The target is a peptidase C45 hydrolase domain-containing protein from Candidatus Thorarchaeota.

Target sequence: MSDGCTAGAKIIGNRYYLLKNRDLIWGGFRDSIVFEKEVFFVTGVDVSDGESCGASFGFNKFGLAGCNTTVLVTQDKAYDILLERILRETKTIDDAFQLVQNELERGNRYQWCNFVLASPLGVGAIEIGDGVAVIEKDPSIITRTNHHLILPTAEILRNASLAEREAGGPLVTSQSRRQEAAKLLAEATSFMDMTQLLSTHREGRGFNSICRHRAPNPRLEPYLGETVYSYITEVSGIDSGSLEFRIKVTAGNPCTSTYDEFLVDFNSPESKYNLLTHFP

Starting binder sequence: MNEKLEKIKAYFYDEMLKDFTDEEFEDLAKLVDLLDEDEDKGYEYFDELKKKYKDKPLVKYAIRVAKAYMN

All structures and binding effects here were computed, not measured, and may be mistaken.

## Variant 1: A10L

Binder Ala10, in helix 1, grazed target Ser161 and Glu164. With A10L, predicted affinity stayed about level with the parent, meaning the best design so far. Leucine packed against target Ser161, but binder Tyr11 lost its hydrogen bond to the target's Pro218 backbone, perhaps cancelling the gain. Alanine stayed.

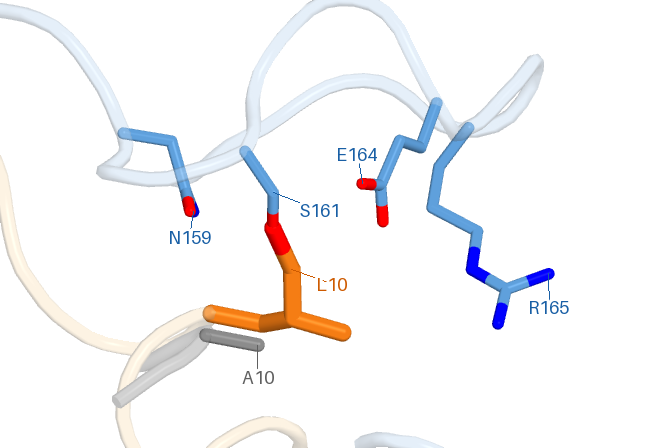
A10L near target Ser161 and Glu164, with the old side chain gray, the new one orange and target residues blue. Each close-up shows one of several predicted models, with close polar atoms joined by dashes; the discussion ignores those that don't recur across predictions.

## Variant 2: F12W/M16R

Binder loop residue Phe12 brushed target Met1, Ala160 and Ser161, while Met16, in helix 2, lay against target Met1, Leu72 and Val73. The modelled interaction lost strength against the parent, and both changes were dropped. Tryptophan made little contact, and arginine exchanged packing for a hydrogen bond to the target's Val73 backbone. Charge may suit that greasy patch poorly, though neither change was tested alone.

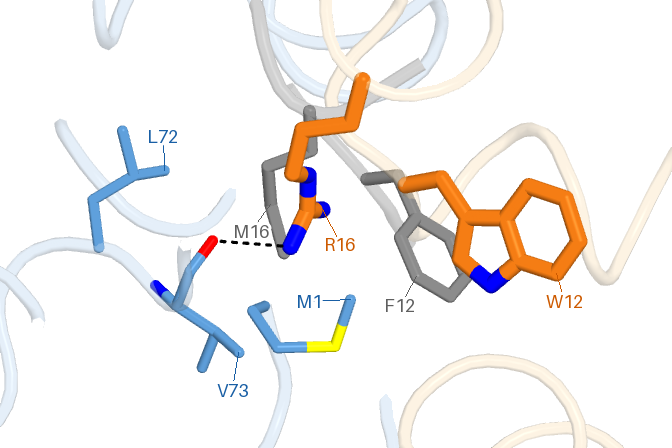
F12W/M16R with target Met1, Leu72 and Val73.

## Variant 3: Y11S

Binder Tyr11, in helix 1, packed against target Pro222, Tyr223 and Leu224 and hydrogen-bonded to the target backbone at Met1, Pro218 and Glu221. Y11S tightened the predicted hold and became the parent. Serine hydrogen-bonded to target Ser2, while binder Lys9 gained packing on target Ala160 and Ser161, and binder Ala10 on target Pro222. Removing the ring may have let the helix settle more comfortably.

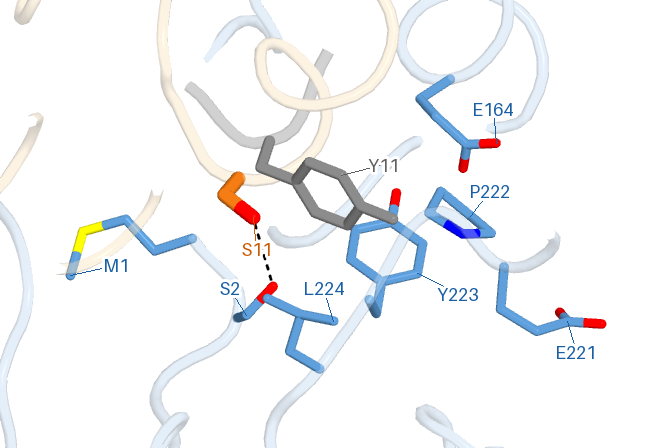
Y11S with target Met1, Ser2 and Glu221 to Leu224.

## Variant 4: A10L

Binder Ala10 now touched target Pro222 and made a backbone hydrogen bond to target Asn159. A10L weakened predicted binding and was discarded. Leucine still touched Pro222, but the bond disappeared, as did the backbone pairing of binder Phe12 with target Ala160. In this pose, extra bulk probably displaced the neighboring backbone.

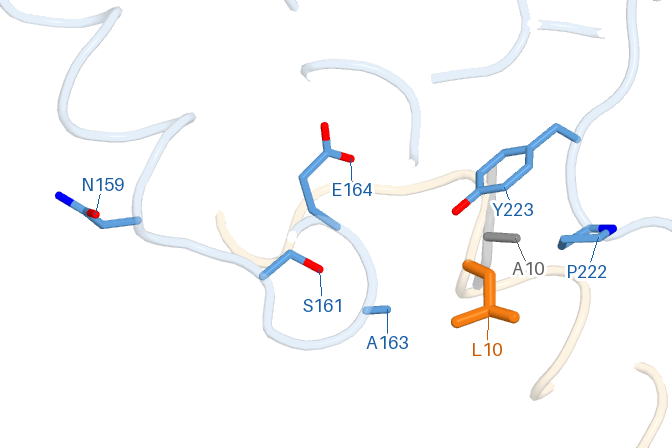
A10L with target Asn159, Ser161 and Pro222.

## Variant 5: F12W/K56E

Binder Phe12 paired its backbone with target Ala160, and binder Lys56, in the loop before helix 5, grazed target Gln75. Following these changes, the target was predicted to be bound far worse, so the parent stood. No reliable complex emerged, leaving the larger ring and the charge reversal both possible causes.

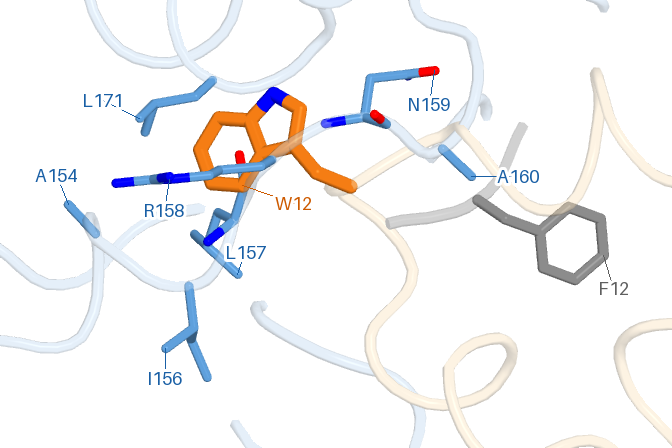
F12W laid onto the parent's pose, near target Ile156 to Ala160.

## Variant 6: L58A

Binder Leu58, in helix 5, rested on target Val73, Thr74 and Gln75, with a backbone hydrogen bond to Gln75. With L58A, computed affinity rose, giving a new parent. Alanine kept all but the Val73 contact. Elsewhere, binder Tyr13 gained packing on target Leu171 and binder Glu15 on target Trp112, although Lys9 and Ala10 of the binder lost contacts. A small side chain may have allowed better overall seating.

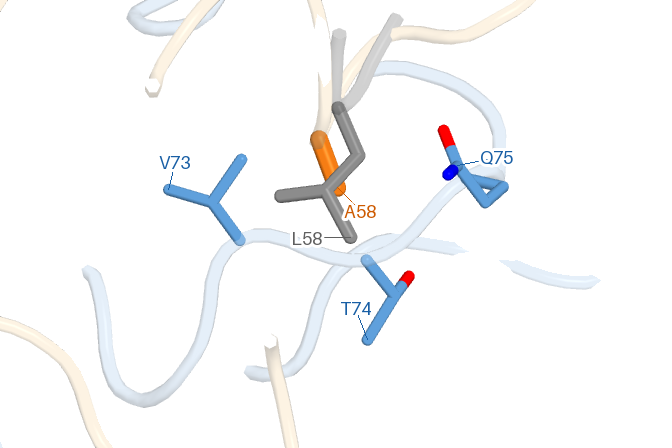
L58A with target Val73, Thr74 and Gln75.

## Variant 7: Y61K/R64K

In helix 5, binder Tyr61 packed among target Met1, Val47, Ser48 and Val73 and hydrogen-bonded to the target backbone at Ser2 and Ser48. Binder Arg64 lay against target Trp26 and Asp49. The predicted interaction lost much of its strength, and the variant was set aside without a dependable pose. Lysine lacks the flat faces of tyrosine and arginine, so either change could have cost packing.

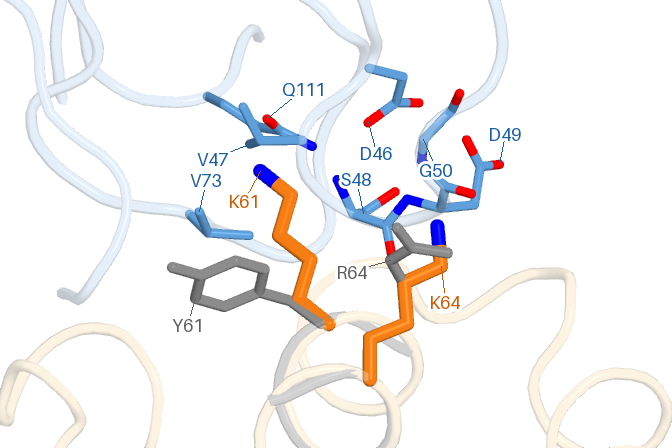
Y61K/R64K laid onto the parent's pose, near target Val47, Ser48, Asp49 and Val73.

## Variant 8: A10Y/K56D

Binder Ala10 only skimmed target Glu164 and Tyr223, as binder Lys56 did target Gln75. These changes left the predicted hold far looser and were not kept. The complex could not be placed with confidence. As in variant 5, an acid at 56 came with a bulky aromatic elsewhere, so their effects could not be separated.

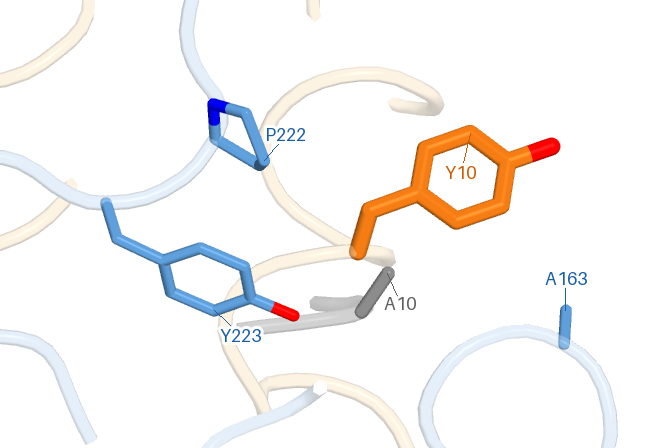
A10Y laid onto the parent's pose, near target Ala163, Pro222 and Tyr223.

## Variant 9: Y13A

Binder loop residue Tyr13 nestled among target Leu72, Leu157, Pro170 and Leu171, hydrogen-bonding to the Leu171 backbone. Y13A weakened modelled binding, so tyrosine stayed. Alanine only grazed target Leu72 and Glu164. The likely cost was vacating a hydrophobic pocket and giving up the hydrogen bond.

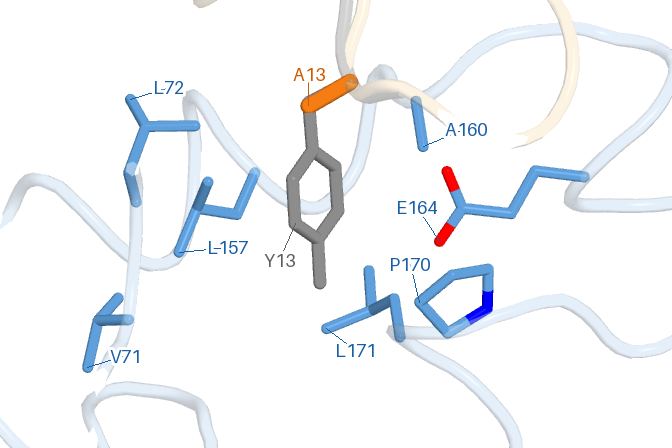
Y13A with target Leu72, Leu157, Pro170 and Leu171.

## Variant 10: A10L

Binder Ala10 still lay lightly against target Glu164 and Tyr223. Following A10L, the target was predicted to be bound about as well as by the parent, which was retained. Leucine brushed target Ala163, Glu164, Ala167, Gly169 and Pro170, apparently finding nowhere to bury itself.

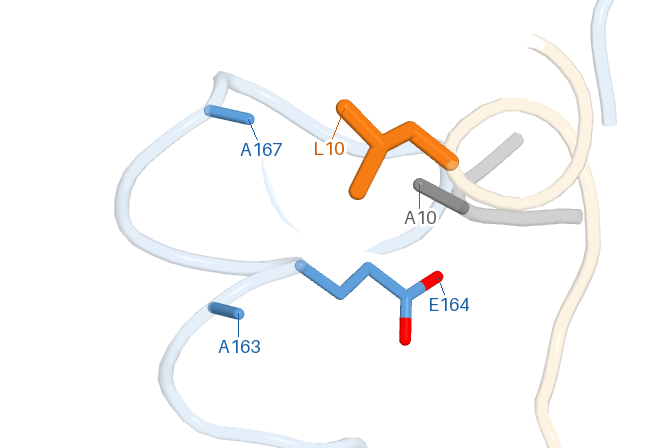
A10L with target Ala163, Glu164 and Ala167.

## Variant 11: M16R/Y61F

Binder Met16 touched target Val73, and binder Tyr61 held its place among target Met1, Ser2, Val47, Ser48 and Val73. With these changes, predicted affinity fell sharply, and neither was kept. No trustworthy pose was found. Phenylalanine lacks tyrosine's hydrogen-bonding hydroxyl, which may have mattered, but M16R had also appeared in the weaker variant 2.

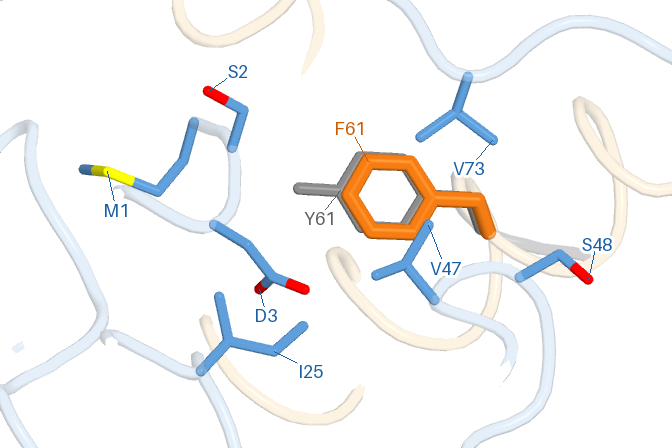
Y61F with target Met1, Ser2, Val47, Ser48 and Val73.

## Variant 12: Y13W/E15F

Binder Tyr13 occupied its pocket by target Leu171, while binder Glu15, in helix 2, packed against target Leu72, Trp112 and Ile156. The computed interaction lost strength, and the parent remained. Tryptophan kept the pocket contacts but hydrogen-bonded to the backbone of target Val71 instead of Leu171. Phenylalanine additionally reached target Leu157 and Ala160. Together, the larger rings may have shifted the binder, whose Ser11 and Ala58 lost packing.

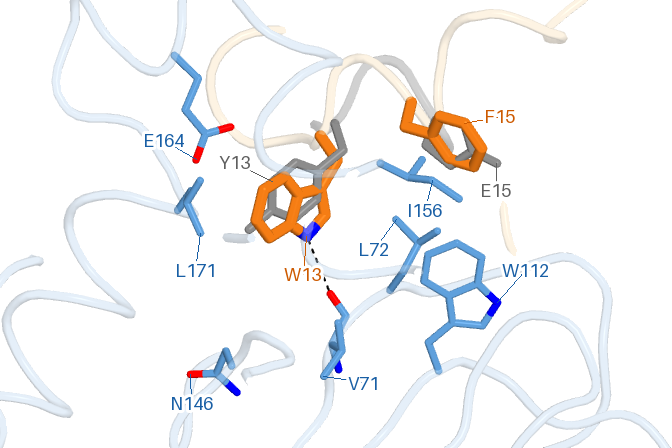
Y13W/E15F with target Val71, Leu72, Trp112, Ile156 and Leu171.

## Variant 13: K4L/V59T

Binder Lys4, in helix 1, sat near the like-charged target Arg219, and binder Val59, in helix 5, grazed target Gln75. The pair tightened the predicted hold and was carried forward. Leucine made only faint contact with Arg219, while threonine hydrogen-bonded to Gln75. Binder Lys7 also bonded to the Arg219 backbone, and binder Ala58 paired backbones with target Thr74. Relieved repulsion, the added hydroxyl, or both could account for the gain.

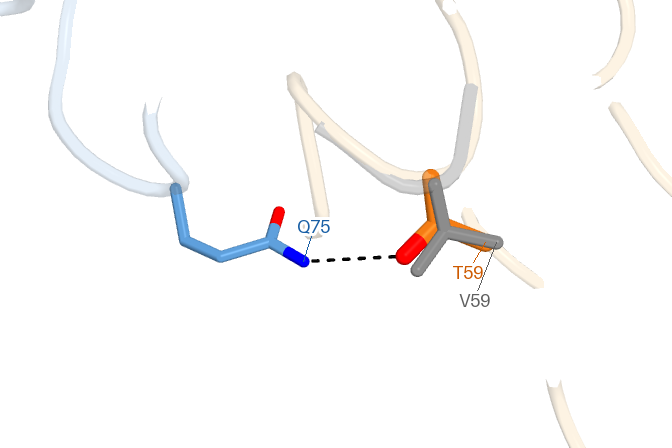
V59T beside target Gln75.

## Variant 14: P57K

Binder Pro57, at the start of helix 5, packed against target Gln75. P57K weakened predicted binding and was dropped. Lysine formed a salt bridge with target Asp46 and touched target Ser48, Gln75 and Asp76, but binder Lys60 and Met70 lost packing. Proline's rigidity at the helix start may have been worth more than the new contacts.

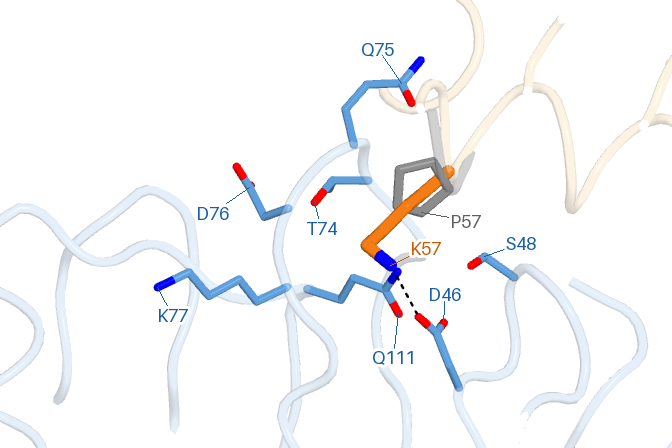
P57K with target Asp46, Ser48, Gln75 and Asp76.

## Variant 15: A58L

Binder Ala58 now packed against target Val73, Thr74 and Gln75, with backbone hydrogen bonds to the latter two. Following A58L, the target was expected to be bound less well, so alanine stayed. Leucine kept those contacts, and binder Met16 and Tyr61 even gained some. The contacts did not explain the result, but it agreed with variant 6.

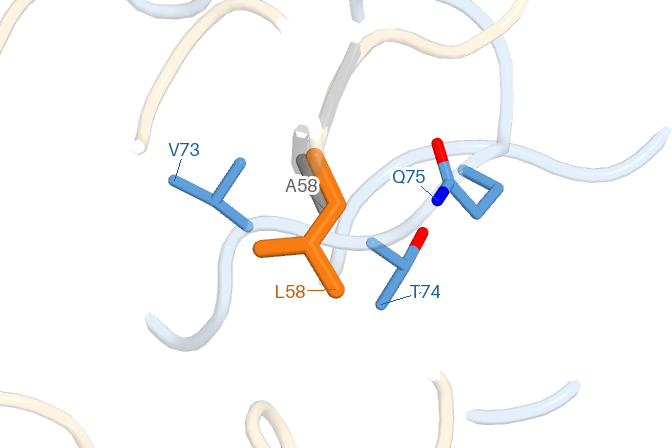
A58L with target Val73, Thr74 and Gln75.

## Variant 16: E15R

Binder Glu15 rested on target Leu72, Trp112 and Ile156. With E15R, predicted affinity stayed about the same, and glutamate was kept. Arginine touched target Leu72, Trp112 and Leu157. This tolerance of opposite charges suggested that the side chain's nonpolar stem mattered more than its tip.

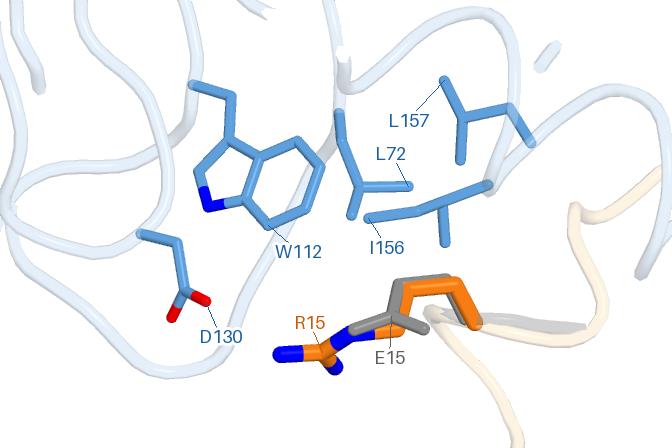
E15R with target Leu72, Trp112, Ile156 and Leu157.

## What the target asks of a binder

The best design was variant 13, carrying K4L/Y11S/L58A/V59T. It was predicted to bind far better than the starting design, with a confidently modelled interface.

Final binder sequence: MNELLEKIKASFYDEMLKDFTDEEFEDLAKLVDLLDEDEDKGYEYFDELKKKYKDKPATKYAIRVAKAYMN

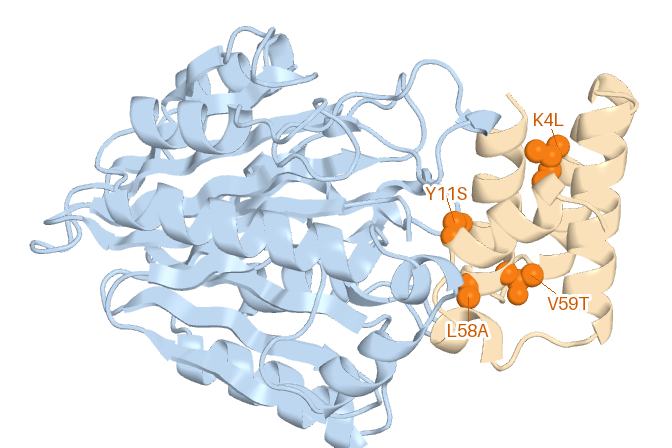
The final complex, with the target pale blue, the binder pale orange and the changed side chains as orange spheres.

The predictions favor tyrosine at binder position 13, filling the pocket of target Leu72, Leu157, Pro170 and Leu171, with a long side chain of either charge at 15. Along target Val73 to Gln75, they favor proline at 57 and alanine at 58. They also favor serine over tyrosine at 11 and, as a pair, an uncharged residue at 4 near target Arg219 with threonine at 59 bonding to target Gln75.

Binder Met16, Tyr61 and Arg64 seem worth preserving, though they were changed only in combinations. Binder Asp14, Asp36 and Lys60 formed modelled salt bridges with target Arg165, Arg219 and Asp49, respectively, but were never varied.

The predictions argue against leucine at 58 and show no benefit from bulk at 10. Tryptophan at 12 and acids at 56 appeared only in weaker combinations and warrant caution. Added contacts alone were a poor guide, since several variants that made them were predicted to bind worse.